Student: The target is a DUF5611 domain-containing protein from candidate division MSBL1.

Target sequence: MSDRKISIFQKKKEDYDIHTVNGAYGGISPRGDFVINFFHEHRDIPEKEEIQIDEKGERESPEEEESYVRDFKVGISLSPEQALNIANWMIEHIEDYKEREEVEE

Starting minibinder: QRGFFDASPPADMDPLEALKAIALALRLKALLALEGKDKYPVYVRYDEDDNPYLVLYDKEKKEVKVYDANDELVEVKKVSEDDQ

A model of the two together, with the target as the first chain:
């Protein structure tokens, strides 16, 4: 008896790239699609620094300010069921990787 | 967009743990959507040992619900309006 074969072609678009991300922001669209925007959040070097100068013309110490930037890299849209399946897949593989690391040595 | 999620890491979190936290937030939000509870935002918070917790804010009830990494509800708090 012959087995059925299915071919799956794998193609990259011209501007395919690999993005480094450490966070996600998203939600459910009015049509029910799960929209996920992946970003890389990092502490920023400010493009602009405001310097406070006292009445004697000396530089004041600025108030401590924490500034973070989210560099949004890519957005995806999927069904909630697809998002669930991918999330479970990611968790399973992360846990498998961690178990292998615990067994070493 | 109805209900959002925000999975943002601490600045120095290990990349593997950050990826797991993103995946956990995605899973909880997807489960809520499949149950018709897609209006509740989900955030990721971390304890002193960098264990991730999924924080769901129910704005209508003014309750914060906290889930652990196993999707188990571990805490429910009433909140004031001025901090949320």
């Amino acid at each position: 008896m012959s087995d059925r074969k299915i071919s799956i072609f794998q193609k990259k678009k011209e501007d395919y790239d690999i993005h480094t991300v450490n966070g996600a922001y998203g939600g459910i669209s009015p049509r029910g699609d799960f929209v996920i925007n992946f970003f890389h959040e990092h502490r920023d070097i400010p493009e602009k620094e405001e310097i406070q100068i006292d009445e004697k013309g000396e530089r004041e110490s600025p108030e401590e300010e924490e500034s973070y930037v989210r560099d949004f890299k890519v957005g995806i849209s999927l069904s909630p069921e697809q998002a669930l399946n991918i999330a479970n897949w990611m968790i399973e593989h992360i846990e498998d990787y961690k178990e292998r690391e615990e067994v070493e040595e | 967009q109805r209900g959002f999620f925000d999975a943002s890491p601490p600045a120095d979190m290990d990349p593997l743990e950050a990826l797991k936290a993103i995946a956990l937030a995605l899973r909880l939000k997807a489960l809520l959507a499949l149950e018709g509870k897609d209006k509740y935002p989900v955030y990721v918070r971390y304890d002193e040992d960098d264990n991730p917790y999924l924080v769901l804010y129910d704005k209508e009830k003014k309750e914060v619900k906290v889930y652990d990494a196993n999707d188990e509800l571990v805490e429910v708090k009433k909140v004031s309006e001025d901090d949320q």

Tutor: No binder here has been made or tested; the structures and binding effects are all predictions.

Student: The first design combines p.Asp6Glu, p.Ala11Gly and p.Glu17Asp. On the target, Asp6 contacts Tyr25 and forms a salt bridge with Arg70, Ala11 grazes Tyr68, and Glu17 pairs with Lys98. What happens?

Tutor: It comes out level in the prediction, so the starting design stays. Gly11 has no lasting contact, but both salt bridges survive, suggesting that either length of acidic side chain serves.

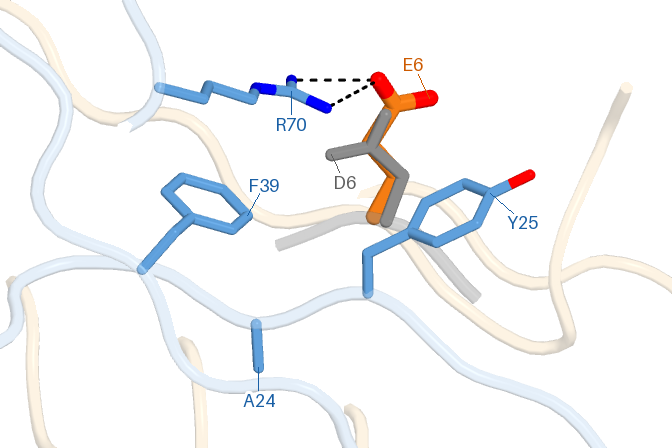
The p.Asp6Glu substitution near target Tyr25 and Arg70, with the old side chain gray, the new one orange and target residues blue. Only one of the repeated predictions is pictured each time, with dashes for its possible hydrogen bonds; the text counts only contacts that most of the models share.

Student: What about p.Lys20Tyr? This helix lysine rests on target Ile94 and pairs with Glu95, close to the like-charged Lys98.

Tutor: It is predicted to bind more tightly and becomes the best design so far. Tyr20 lies against target Ile94 and Glu95 and hydrogen-bonds to the latter. The ring probably covers this helix surface better while keeping a polar link.

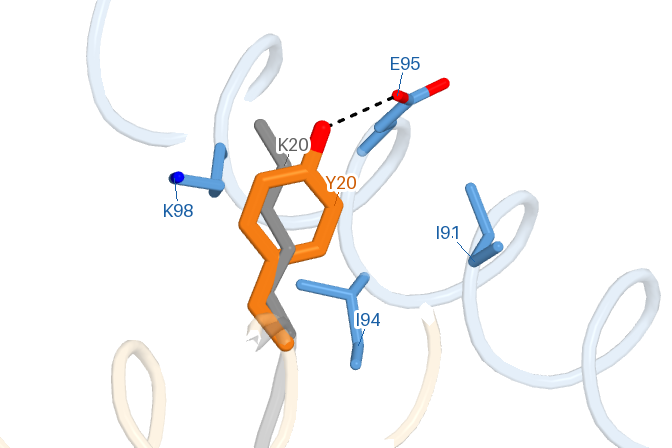
The p.Lys20Tyr substitution beside target Ile94, Glu95 and Lys98.

Student: Next are p.Ala18Arg, p.Leu24Phe and p.Ala30Ser, all in that binder helix. Ala18 meets target Asn22, Leu24 meets Ile91, and Ala30 meets Ala83 and Leu84.

Tutor: This design falls far behind in the prediction and is dropped. No reliable binding arrangement emerges. Bulkier side chains may crowd the interface, or serine may suit its nonpolar surroundings poorly, but their effects cannot be separated.

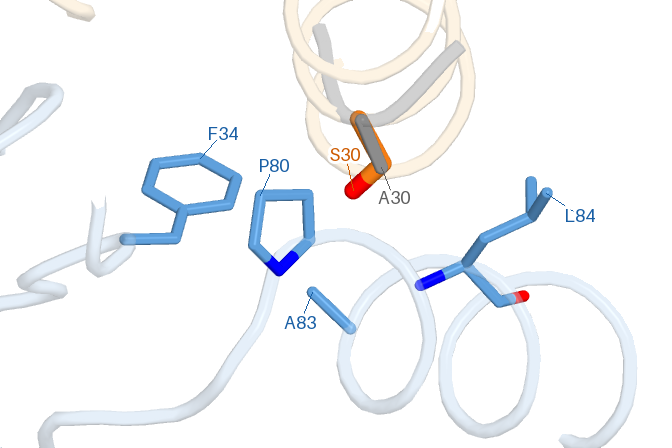
The p.Ala30Ser substitution near target Ala83 and Leu84.

Student: And p.Arg2Asn, p.Phe5Met and p.Lys29Met? Arg2 skims the target from Gly27 to Pro30. Strand residue Phe5 contacts target Ala24, Gly26 and Ile36, while Lys29 leans on Phe34.

Tutor: Predicted binding is about unchanged, and none is kept. Asn2 makes no stable contact. Met5 retains target Ala24 and a backbone hydrogen bond to Gly26, and Met29 still reaches Phe34. Backbone pairing and a long hydrocarbon stretch may be enough here.

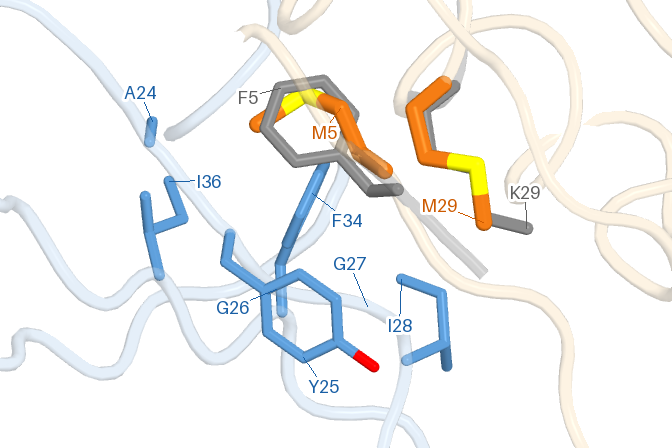
The p.Phe5Met and p.Lys29Met substitutions with target Ala24, Gly26, Phe34 and Ile36.

Student: How do p.Arg2Ile, p.Asp6Phe and p.Tyr20Asn fare? Arg2 is only lightly engaged, Asp6 holds target Tyr25 and Arg70, and Tyr20 holds Ile94 and Glu95.

Tutor: The design is predicted to bind more weakly and is set aside. Ile2 finds no regular partner, Phe6 gives up the salt bridge, and Asn20 keeps only target Ile94. Binder Ser8 also loses its hydrogen bond to target Arg70. These lost polar links plausibly contribute.

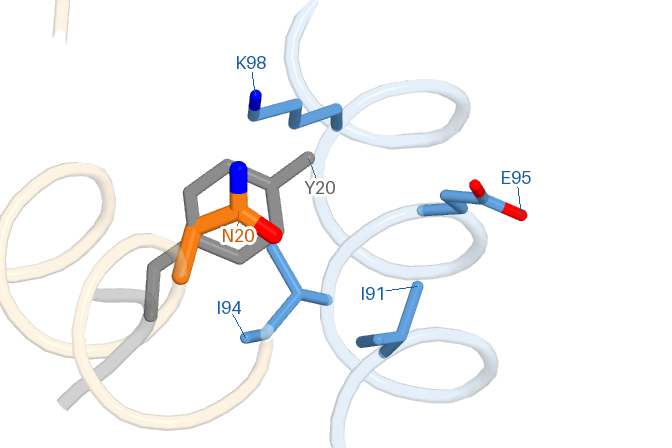
The p.Tyr20Asn substitution beside target Ile94 and Glu95.

Student: Now take p.Phe4Ile, p.Glu17Asp and p.Tyr20Trp. Loop residue Phe4 brushes target Gly26 and Gly27, Glu17 pairs with Lys98, and Tyr20 sits on Ile94 and Glu95.

Tutor: This comes out ahead in the prediction, and all three carry forward. Ile4 settles on target Tyr25, and Asp17 keeps the salt bridge. Trp20 preserves tyrosine's contacts, hydrogen bond included, and extends to target Lys98. Its broader ring may help, though the credit cannot be assigned.

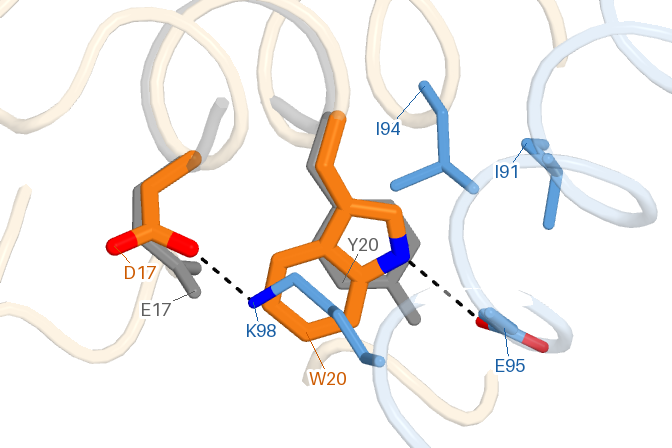
The p.Tyr20Trp and p.Glu17Asp substitutions near target Ile94, Glu95 and Lys98.

Student: What of p.Ala7Val, p.Leu26Met and p.Asn70Lys? Ala7 pairs through its backbone with target Ala24, and Leu26 contacts Phe34, Ile36 and Ala87. Binder Asn70 has no consistent target contact.

Tutor: Tighter binding is predicted, making this the best design so far. Val7 keeps the backbone bond, Met26 retains target Ile36 and Ala87, and Lys70 stays unengaged. Valine favors strands and methionine is flexible, but the contacts do not clearly explain the gain.

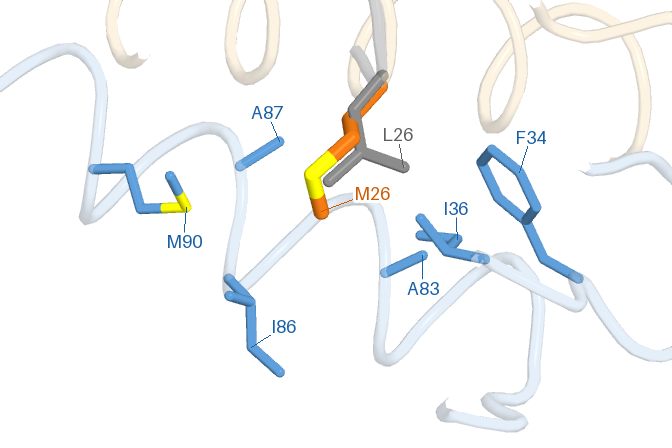
The p.Leu26Met substitution among target Phe34, Ile36 and Ala87.

Student: Then come p.Asp17Asn, p.Leu19Phe and p.Met26Gln. Asp17 pairs with target Lys98, Leu19 grazes Met90 and Ile94, and Met26 lies against Ile36 and Ala87.

Tutor: It is predicted to bind far more weakly, with no dependable pose, and is discarded. Removing a charge, adding bulk and placing an amide in a hydrophobic patch could each be responsible.

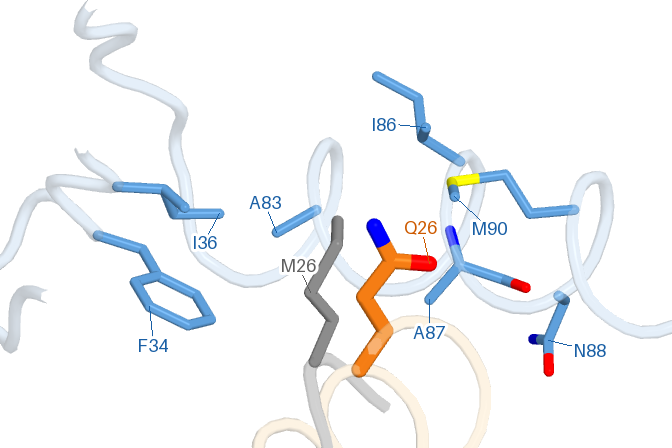
The p.Met26Gln substitution, overlaid on the earlier design's pose, near target Ile36 and Ala87.

Student: What does p.Leu16Ile do alone? The leucine touches target Ile94 and Tyr97.

Tutor: The prediction is essentially a tie, so leucine stays. Isoleucine reaches the same residues, suggesting that the exact branching matters little.

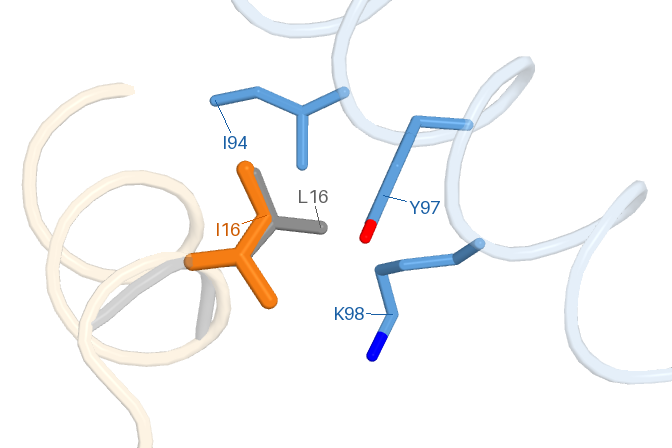
The p.Leu16Ile substitution beside target Ile94 and Tyr97.

Student: Consider p.Ala23Phe, p.Leu31Val and p.Ala33Tyr. Ala23 faces target Met90 and Ile91, Leu31 faces Leu84, and Ala33 faces Ile28 and Pro80.

Tutor: They come out far behind in the prediction and are not kept. Phe23 adds target Ala87 and Tyr33 adds Gly32 and Phe34, but Val31 hardly reaches Leu84, which binder Arg27 also loses. The rings may wedge the helix out of position: extra contacts need not mean a better fit.

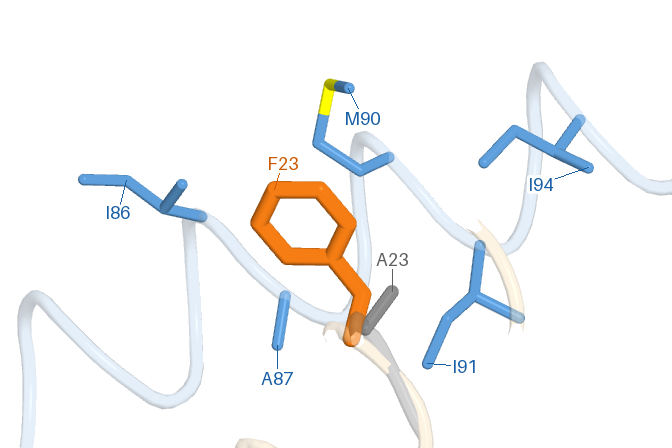
The p.Ala23Phe substitution near target Ala87, Met90 and Ile91.

Student: And p.Asp6Glu by itself? The aspartate still contacts target Tyr25 and Arg70.

Tutor: Predicted binding hardly moves, and aspartate remains. Glutamate keeps both partners, so charge seems to matter more than length.

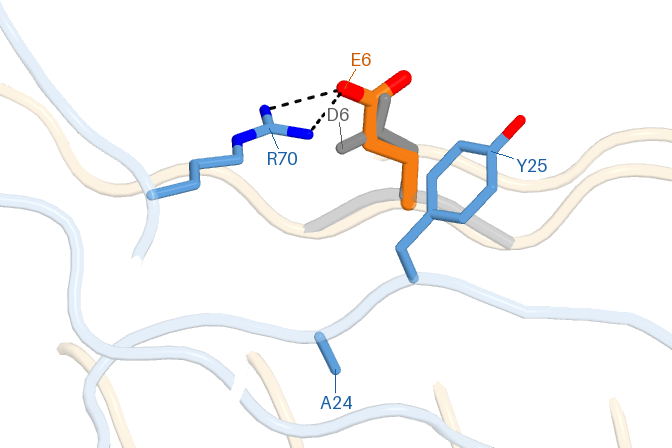
The p.Asp6Glu substitution with target Ala24, Tyr25 and Arg70.

Student: What about p.Pro9Lys, p.Leu24Ala and p.Leu31Arg? Loop residue Pro9 rests on target Asn22 and Glu41, while the leucines cover Ile91 and Leu84, respectively.

Tutor: Much weaker binding is predicted, so they are dropped. Lys9 and Ala24 scarcely reach those partners, Arg31 loses its own, and binder Trp20 lets go of target Glu95. Reduced hydrophobic packing and a looser loop are both possible causes.

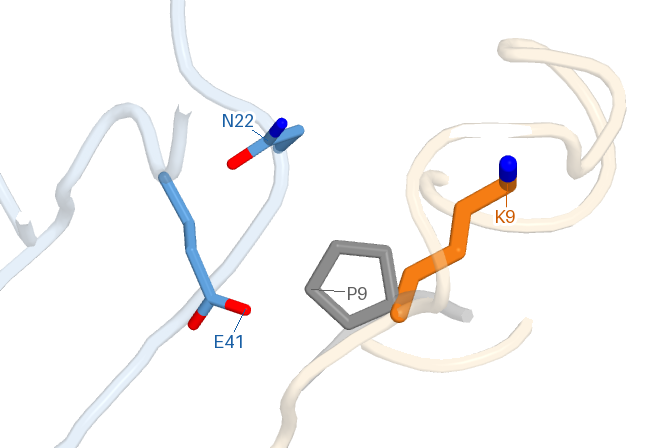
The p.Pro9Lys substitution near target Asn22 and Glu41.

Student: Next are p.Val7Arg, p.Ala18Val and p.Ile22Met. Val7 bonds to the backbone of target Ala24, Ala18 touches Asn22, and Ile22 spans Asn22, Gly23 and Ala24.

Tutor: The design trails far behind in the prediction, and none carries forward. Arg7 loses the backbone bond, Val18 keeps target Asn22, and Met22 trades Ala24 for Phe38. Disrupted strand pairing is a plausible explanation.

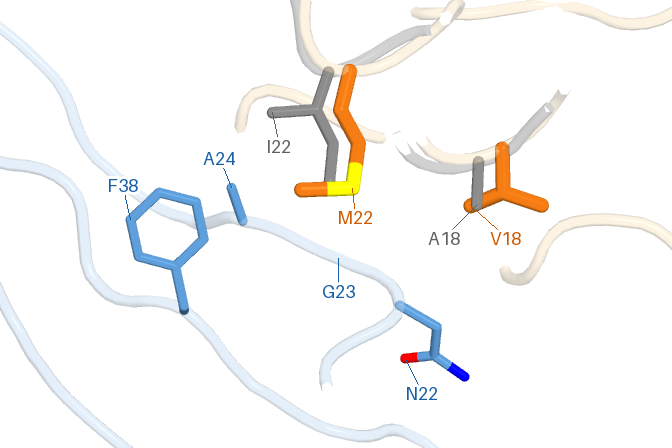
The p.Ile22Met and p.Ala18Val substitutions near target Asn22, Gly23, Ala24 and Phe38.

Student: How about p.Ser8Asp, p.Pro9Asn and p.Ala23Tyr? Ser8 hydrogen-bonds to target Arg70, Pro9 meets Asn22 and Glu41, and Ala23 meets Met90 and Ile91.

Tutor: This is predicted to bind far more weakly and is rejected. It yields no trustworthy pose. A ring again replaces binder Ala23, which hints at limited room, although the loop substitutions could also be responsible.

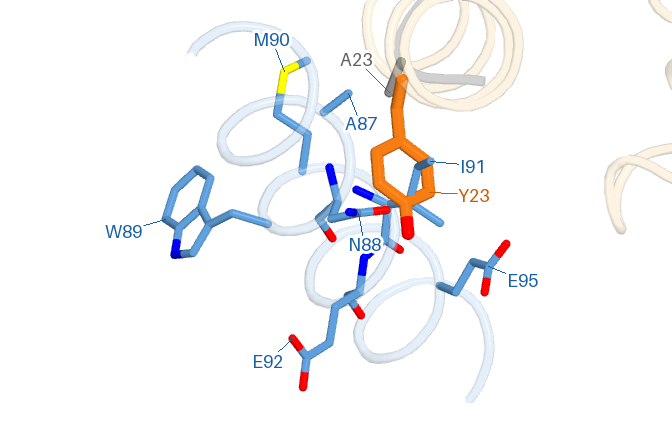
The p.Ala23Tyr substitution, overlaid on the earlier design's pose, near target Ala87, Met90 and Ile91.

Student: What follows from p.Arg2Lys, p.Gly3Leu and p.Leu16Glu? Arg2 contacts target Ile28, Gly3 skims Gly26 through Ile28, and Leu16 touches Ile94 and Tyr97.

Tutor: The combination lands far behind in the prediction and is left out. Lys2 disengages, Leu3 picks up target Ile28, and Glu16 keeps Tyr97 but loses Ile94. A charge on that hydrophobic patch may be costly, as may losing glycine's flexibility.

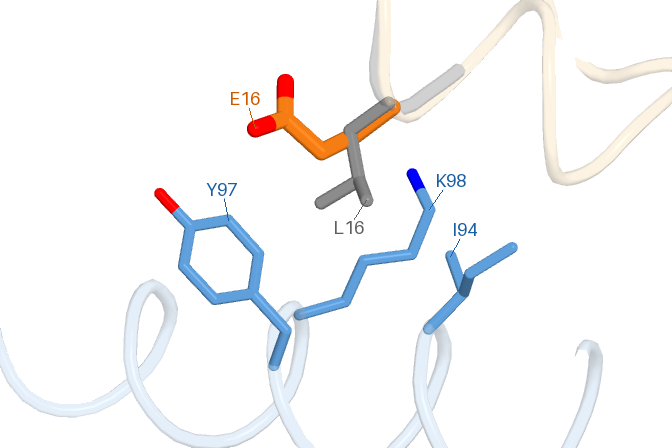
The p.Leu16Glu substitution beside target Ile94 and Tyr97.

Student: And p.Pro41Ser? This binder loop proline has no persistent target contact.

Tutor: It comes out about even in the prediction, so proline stays. Serine also remains off the interface, which probably explains why.

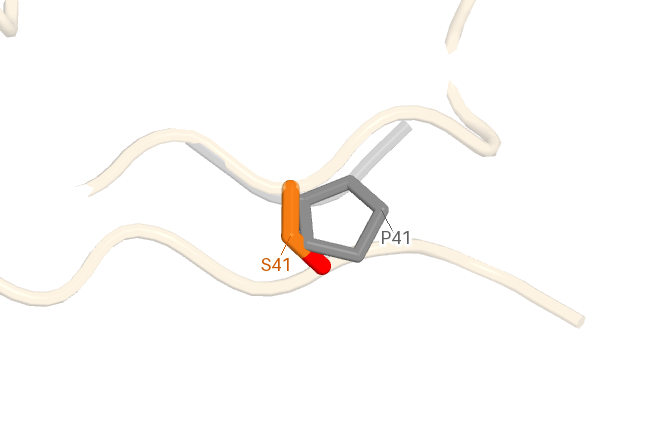
The p.Pro41Ser substitution, with no target residue close enough to be drawn.

Student: Which design is best overall?

Tutor: The one carrying p.Phe4Ile, p.Ala7Val, p.Glu17Asp, p.Lys20Trp, p.Leu26Met and p.Asn70Lys relative to the start. It is predicted to bind far more tightly, with a confidently modelled interface.

Final sequence: QRGIFDVSPPADMDPLDALWAIALAMRLKALLALEGKDKYPVYVRYDEDDNPYLVLYDKEKKEVKVYDAKDELVEVKKVSEDDQ

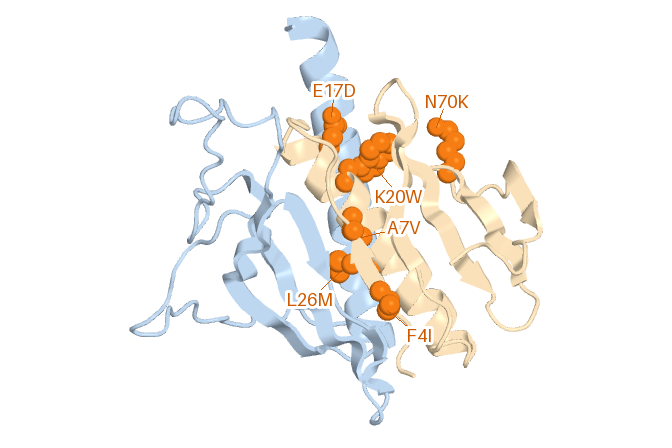
The final complex, with the target pale blue, the binder pale orange and side chains that differ from the start as orange spheres.

Student: So what does this target want from a binder?

Tutor: The predictions favor a short strand and a closely fitting helix. Binder positions 5 and 7 pair with the backbone of target Gly26 and Ala24, and either acid at position 6 meets target Arg70.

Along the binder helix, they favor an aromatic hydrogen-bond donor at 20, over target Ile94 and Glu95, and an acid at 17, facing target Lys98. Hydrophobic side chains at binder positions 16, 22, 24, 26 and 31 cover the target's nonpolar patches, while alanines at 23, 30 and 33 allow a close approach.

They argue against rings at binder positions 23 and 33, polar replacements at 16, 26 and 31, and disturbing the strand or Pro9. Those warnings come from combined substitutions, so each is less certain than the benefit of tyrosine over lysine at position 20, which appears on its own.